The starting design was a 113-residue nanobody (VHH) against a PTS EIIA type-2 domain-containing protein from Lactiplantibacillus. The model could not place it on the target with confidence. All structures and binding effects here are model predictions, and experiments might show otherwise.

Target sequence: MKSKIMKLVLWDSVVTTKKALFDQVATLLQENGVIESPKQAIKLWQQREKMGSTMIDQLLAAPHAQGRSIKRNTVVLVHTCKPIQQWDEHDDAQNFIFCCIQKDISKLDADTITRTLKLAISDNSQHAFQQNAKSQIIKTLDF

Starting binder sequence: DVQLVESGGGLVQPGGSLRLSCAASESYVFLYDMAWYRQGPGEQRELVAVIKIVGRTKYADSVKGRFTISRDNAKNMVYLLMSNLRPEDTAVYYCNRGGRGPWGQGTQVTVSS

Modelled complex:
Amino acid sequence: MKSKIMKLVLWDSVVTTKKALFDQVATLLQENGVIESPKQAIKLWQQREKMGSTMIDQLLAAPHAQGRSIKRNTVVLVHTCKPIQQWDEHDDAQNFIFCCIQKDISKLDADTITRTLKLAISDNSQHAFQQNAKSQIIKTLDF
Amino acid sequence: DVQLVESGGGLVQPGGSLRLSCAASESYVFLYDMAWYRQGPGEQRELVAVIKIVGRTKYADSVKGRFTISRDNAKNMVYLLMSNLRPEDTAVYYCNRGGRGPWGQGTQVTVSS
């Protein structure tokens, strides 16, 4: 049985703020038919961020949101040219795994997203992120 | 709109073990850091264990080495395995997302000879 998760990559983004990155990723999601309203996706991410940090490793965040406005379960791998300072109160981030999750996500898709996040914090992935090794990250996370 | 239901509590002798379960009504578990809290009689609710969205764990000093938090994303479940139980572990145990409401009914653990 195969996962229906859409996987997108946004590498070497030049944005320097959380707001700009949310805007950029929401626009990419709209362009791919994942959402109709970028503002709604951004609101869901902001609401999730208020409930606790989404940092999962050094310089790595997993902003995620679930809602009925999301038309397809989607994961977006993002690298910014410069760290976005104070992604949360205490941490900068430069690598991101954005998750857009349908309200009624299947067990298979939920497990796939979780596996992607666990792989992203592995020793191999941390080494590859530190070296900005795009091809290795894409292969390891099965993008 | 997520409901969390705790179970697995009971009466156990000192030194015994119990496994608590927390069932979520949605695919909630992998979206949030999940935690177990406990509240003894006349006490404030205290944090016992945390499991981060990628599986890293943290524990209160009083339970370190005796309690293990885990989760099963396939079953949308969070667990607390309690070993070498002591009378001071007697409490109502709650699972929650980082201490934010709403709280469920909890499950009573009583450690008594």
């Amino acid at each position: 049985m195969k996962s229906k998760i859409m996987k997108l990559v946004l590498w070497d983004s030049v944005v320097t703020t959380k707001k700009a990155l949310f805007d950029q990723v929401a626009t990419l999601l709209q362009e791919n038919g994942v959402i109709e309203s970028p503002k709604q996706a951004i609101k869901l991410w902001q609401q999730r961020e208020k409930m606790g940090s989404t940092m999962i490793d050094q310089l790595l965040a997993a902003p995620h949101a679930q809602g009925r406005s999301i038309k397809r379960n989607t994961v977006v791998l993002v690298h910014t040219c410069k760290p976005i300072q104070q992604w949360d109160e205490h941490d900068d981030a430069q690598n991101f795994i954005f998750c857009c999750i349908q309200k009624d996500i299947s067990k298979l898709d939920a497990d796939t997203i979780t596996r992607t996040l666990k792989l992203a914090i592995s020793d191999n992935s941390q080494h590859a992120f530190q070296q900005n090794a795009k091809s290795q990250i894409i292969k390891t996370l099965d993008f | 709109d997520v409901q969390l239901v705790e179970s697995g509590g009971g009466l156990v002798q000192p030194g015994g073990s119990l496994r608590l379960s927390c069932a979520a009504s949605e695919s909630y578990v992998f979206l949030y850091d999940m935690a177990w809290y406990r509240q003894g009689p006349g006490e404030q609710r205290e944090l016992v264990a945390v499991i981060k969205i990628v599986g890293r764990t943290k524990y209160a000093d009083s339970v370190k080495g005796r309690f293990t938090i885990s989760r099963d994303n396939a079953k949308n479940m969070v667990y607390l395995l309690m070993s070498n139980l002591r009378p001071e572990d007697t409490a109502v145990y709650y699972c929650n997302r980082g201490g934010r409401g709403p709280w469920g009914q909890g499950t009573q653990v009583t450690v008594s000879s």

Residues were numbered sequentially along each chain, not by an antibody scheme. Every replacement was made in the binder, on the best design so far, called the incumbent.

## Design 1: V29I

Benchmarked against the starting design, the V29I variant ranked about equally for predicted binding. The CDR1 side chain grew by a methylene but made no lasting contact with the target, and the replacement was not kept.

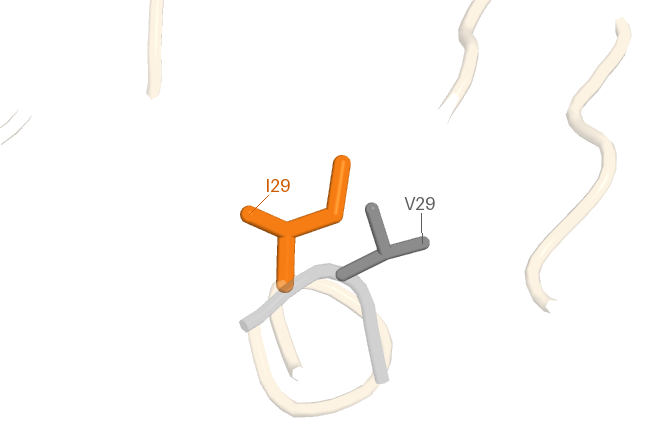
V29I is shown with the old side chain gray and the new one orange; target residues, blue in close-ups, were too distant to draw. Each close-up shows one of several predicted models, with close polar atoms joined by dashes; only those that persist from model to model count as bonds in the text.

## Design 2: I53L

I53L, in CDR2, appeared inconsequential for predicted binding. Moving the branch point of this hydrophobic side chain left the binder's placement uncertain, and I53 stayed.

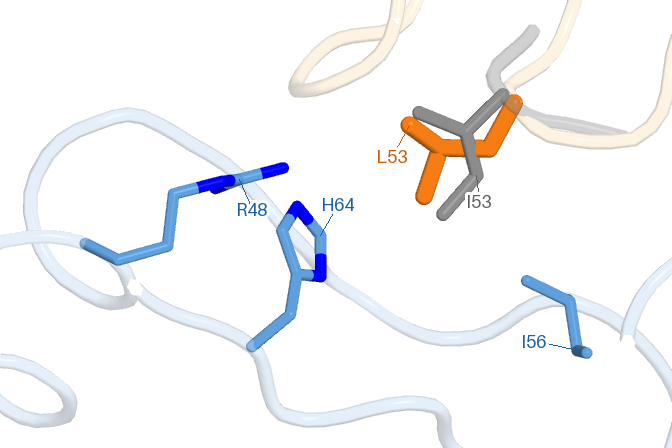
I53L is shown with target R48, I56 and H64.

## Design 3: I53P and V54Y

Given I53P and V54Y, the model expected diminished binding. Proline restricts the backbone and tyrosine adds bulk, so either might have disturbed CDR2, but there was no reliable pose to check. Both were dropped.

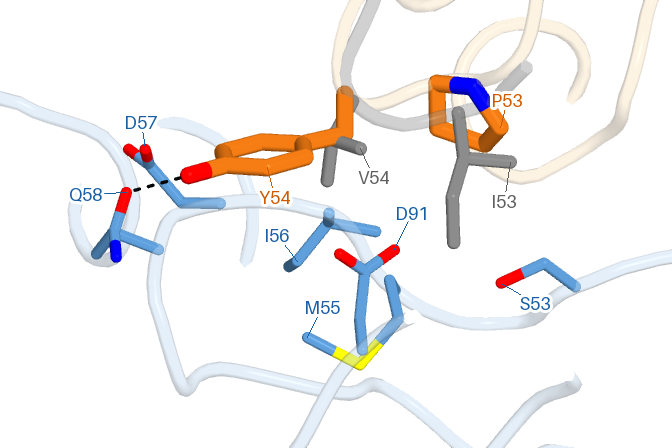
I53P and V54Y are shown near target M55, I56 and D57, with the old binder laid onto the new pose.

## Design 4: L31F and V54I

Against the incumbent, the variant with L31F and V54I ranked lower for predicted binding and was discarded. It enlarged hydrophobic side chains in CDR1 and CDR2 without settling the binder, so no contacts explained the decline.

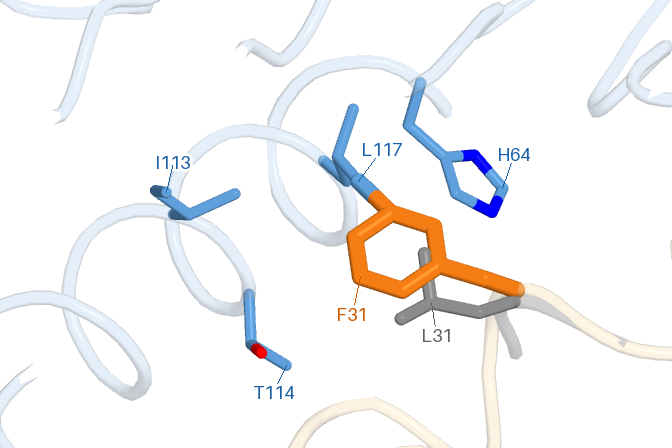
L31F is shown near target H64, I113 and L117, with the old binder overlaid on the new pose.

## Design 5: L31D and R56K

Together, L31D and R56K appeared detrimental to modelled binding and were not kept. CDR1 traded a hydrophobic residue for an acid, while CDR2 retained its positive charge. The pose remained unresolved, as did the cause.

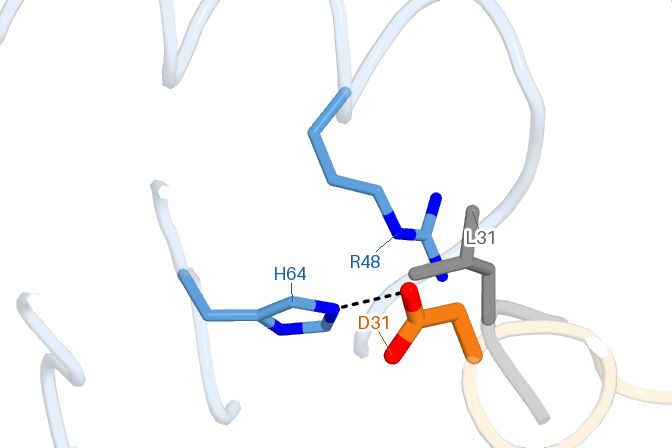
L31D is shown with target R48 and H64, the old binder superimposed on the new pose.

## Design 6: L31Y and Y32N

With L31Y and Y32N, the model expected weaker binding, and the incumbent stood. The pair moved an aromatic ring one place along CDR1 and removed the leucine, but gave no dependable interface to interpret.

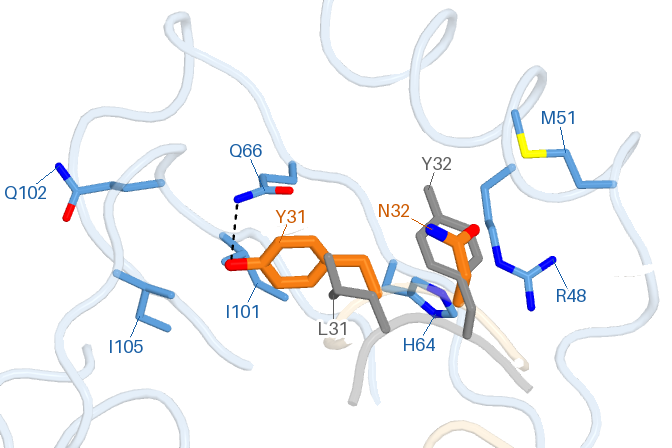
L31Y and Y32N are shown with target residues including R48, M51, H64 and Q66.

## Design 7: G98L and G101A

Benchmarked against the incumbent, the variant with G98L and G101A ranked about level for predicted binding. Replacing these glycines presumably restricted CDR3, yet the binder still found no definite position. Neither replacement was adopted.

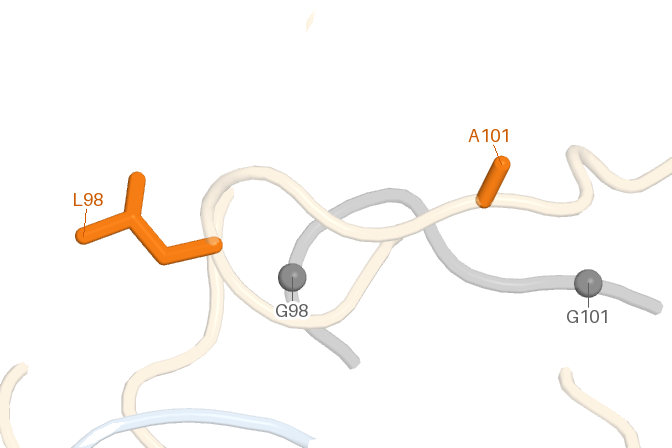
G98L and G101A are shown with no target residue near enough to draw.

## Design 8: Y32W

Y32W appeared to make little difference to predicted binding. The larger CDR1 ring rested against target R48 and M51, whereas the tyrosine's contacts had been undefined. That packing brought no evident advantage, so Y32 stayed.

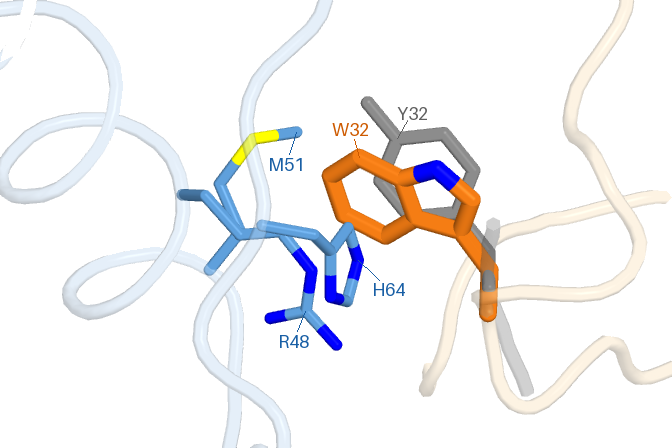
Y32W is shown with target R48, M51 and H64.

## Design 9: V54Y

Given V54Y alone, the model expected diminished binding, and V54 was retained. This CDR2 replacement from design 3 was therefore unfavorable even without the proline. A large polar ring may have fitted less well than compact valine, though the pose was too uncertain to confirm it.

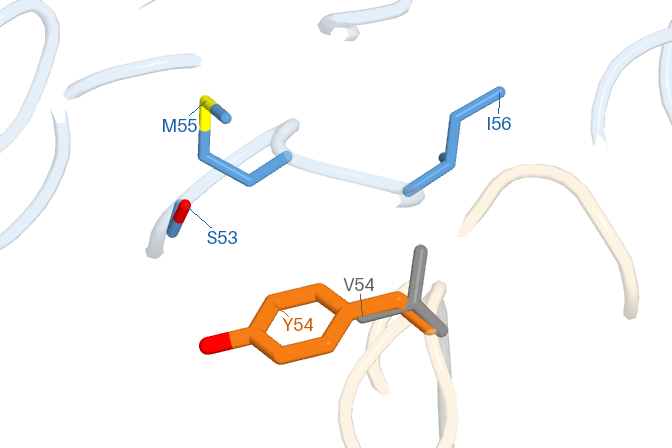
V54Y is shown with target S53, M55 and I56, the old binder laid onto the new pose.

## Design 10: S27V and R97K

Compared with the incumbent, the variant with S27V and R97K ranked about equally for computed binding and was set aside. Removing a CDR1 hydroxyl and exchanging basic residues in CDR3 left the placement ambiguous.

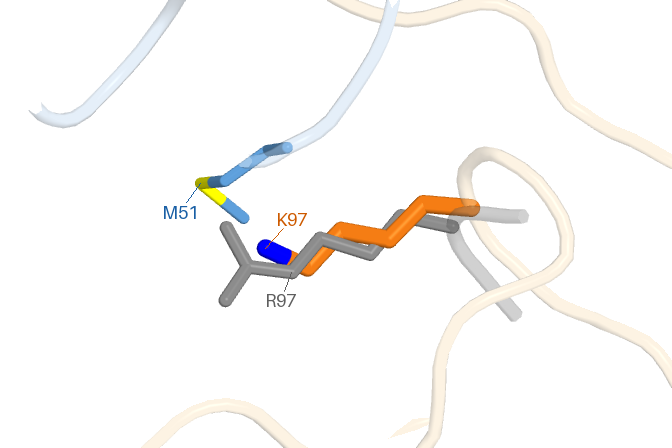
R97K is shown with target M51.

## Design 11: L31D and R56W

L31D with R56W appeared detrimental to predicted binding and was rejected. Adding an acid to CDR1 and replacing a CDR2 arginine with an indole shifted the binder's charge in the negative direction. Without a trustworthy pose, it was unclear whether charge or shape mattered.

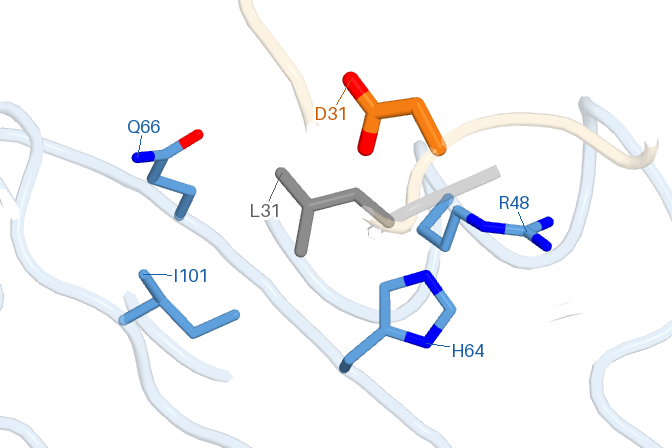
L31D is shown with target R48, H64, Q66 and I101.

## Design 12: L31Y and V54F

Given L31Y in CDR1 and V54F in CDR2, the model expected poorer binding, again without a settled pose. The starting design remained the incumbent. Every design replacing L31 had fared worse, which suggested a preference for leucine, although each had carried another replacement too.

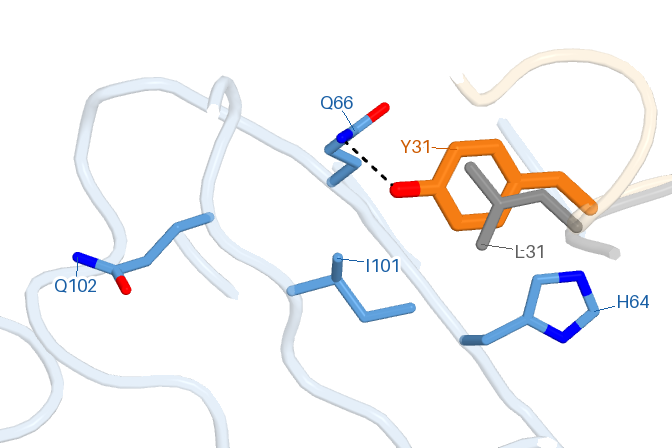
L31Y is shown with target H64, Q66, I101 and Q102.

## Design 13: G55D

Benchmarked against the incumbent, the G55D variant ranked higher for predicted binding and took its place. Glycine had offered no side chain at this CDR2 position. The aspartate lay against target K118, a helix residue, and formed a salt bridge with it. This charge pairing plausibly helped anchor a binder that had lacked a defined position.

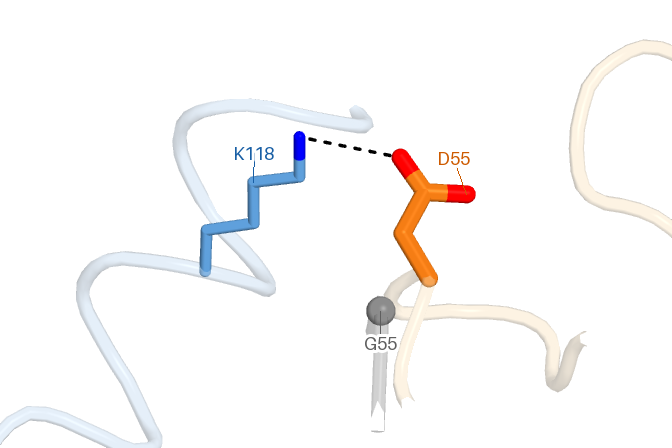
G55D is shown with target K118.

## Design 14: F30W and R56K

F30W with R56K appeared inconsequential for modelled binding. In CDR1, F30 had packed against target A110 and I113, while the tryptophan met I101 and I113. In CDR2, R56 had hydrogen-bonded to the backbone of target I56 and formed a salt bridge with target D57. The lysine instead leaned on target I121. Binder R100 also lost its hydrogen bond to the backbone of target K50.

New packing may have offset the lost polar contacts. The G55D design remained the incumbent.

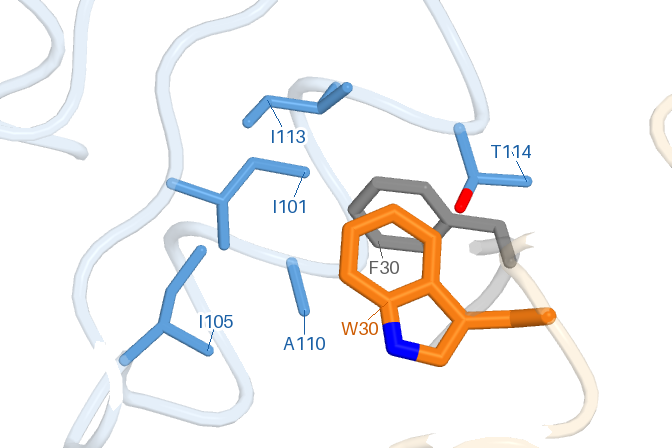
F30W is shown with target residues including I101, A110 and I113.

## Design 15: K52N and R100H

Given K52N and R100H, the model expected improved binding, and both were carried forward. In CDR3, histidine preserved the arginine's packing against target M51, while the hydrogen bond moved from the backbone of target K50 to that of M51. CDR2 position 52 made no stable target contact before or after. Elsewhere, binder R56 gained packing against target I121, and binder F30 lost contact with target I113.

The shorter histidine may have suited M51, or shedding positive charge may have helped at a site bearing several basic residues. The two replacements were not tested separately.

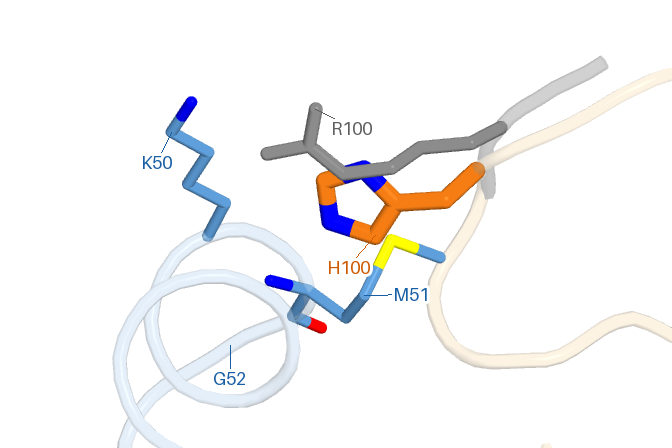
R100H is shown with target K50, M51 and G52.

## Design 16: D33H

D33H appeared detrimental to predicted binding, so D33 stayed. The CDR1 aspartate had only grazed target R48, whereas histidine hydrogen-bonded to the backbone of target S53. The new bond probably failed to compensate for removing a negative charge near the arginine.

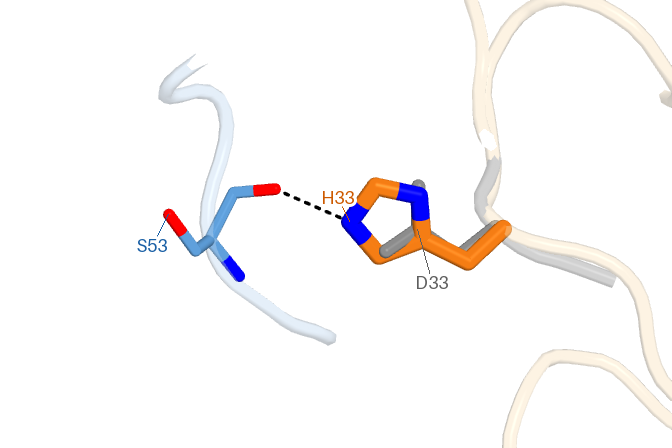
D33H is shown with target S53.

## Design 17: F30Q and Y32F

Against the incumbent, the variant with F30Q and Y32F ranked higher for predicted binding, and both CDR1 replacements were kept. F30 had rested on target I101 and A110. Glutamine still packed against A110, and it hydrogen-bonded to that residue's backbone and to target K107, D111 and T114. An amide can both donate and accept hydrogen bonds, which likely suited this polar helix face.

Without its hydroxyl, the ring at binder position 32 moved from target R48 and M51 to Q66. Binder L31 lost its packing against target H64 and Q66 and its backbone hydrogen bond to H64, but reached target I105. Binder I53 gained contact with target L117. The benefit of this rearrangement could not be assigned to either replacement alone.

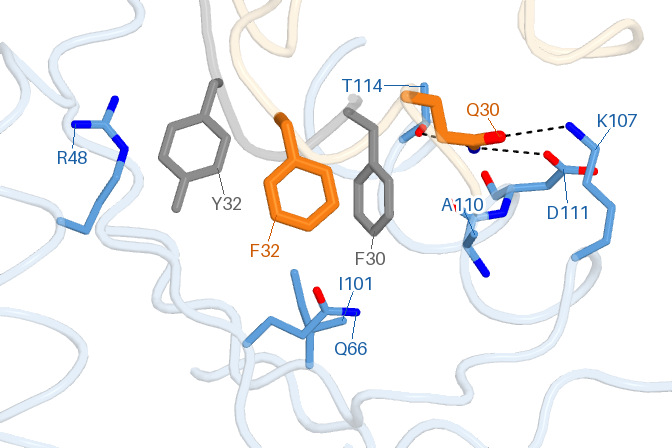
F30Q and Y32F are shown with target residues including Q66, K107, A110, D111 and T114.

## Design 18: V29I and G98L

Together, V29I and G98L appeared strongly beneficial to predicted binding and gave the new incumbent. In CDR1, I29 made no persistent target contact, like the valine before it. In CDR3, L98 just brushed target M51 and G52, where glycine had made no steady contact. Elsewhere, binder D1 gained a salt bridge with target K103, and binder Y28 gained packing against target A110.

The new side chains' own contacts did not explain so large a gain, and they may have acted by shaping the loops. Both had appeared without benefit in designs 1 and 7, so the effect seemed to depend on their pairing or on the intervening replacements.

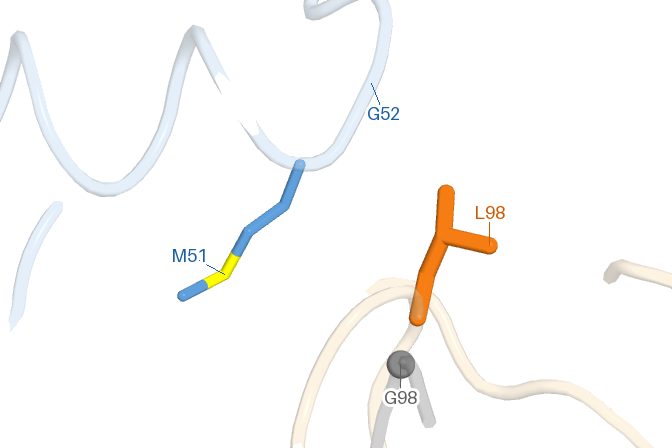
G98L is shown with target M51 and G52.

## The resulting complex

Design 18 was the best overall, ranking far above the start for predicted binding, with a confidently modelled interface. It carried V29I, F30Q, Y32F, K52N, G55D, G98L and R100H.

Final binder sequence: DVQLVESGGGLVQPGGSLRLSCAASESYIQLFDMAWYRQGPGEQRELVAVINIVDRTKYADSVKGRFTISRDNAKNMVYLLMSNLRPEDTAVYYCNRLGHGPWGQGTQVTVSS

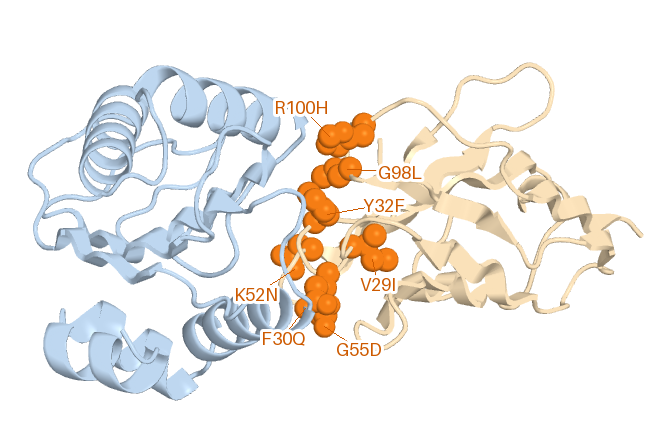
The whole final complex is shown with the target pale blue, the binder pale orange and side chains that differ from the start as orange spheres.

## What the predictions favored

The predictions favored aliphatic side chains against the target's hydrophobic surface. Binder L31 met target I101, I105, A110 and I113, binder I53 met H64 and L117, and binder V54 met I56, L117 and I121. Binder rings extended the packing, with Y28 along target I105 to K107 and A110, F32 on target Q66, and H100 on target M51.

They also favored complementary polar groups. Binder acids D1, D33 and D55 paired with target K103, R48 and K118, respectively, and single replacements supported the acids at 33 and 55. Binder R56 engaged target D57 and the I56 backbone. The amide of binder Q30 bonded along the target helix from K107 to T114, and the backbone of framework N73 also reached target K107. Binder I29 and L98 were favored as a pair despite little direct contact.

The clearest things to avoid in the binder were histidine in place of D33 and tyrosine in place of V54. Other enlargements at 54, and aromatic or acidic residues at 31, were also disfavored by the predictions, though only in designs that changed another position as well.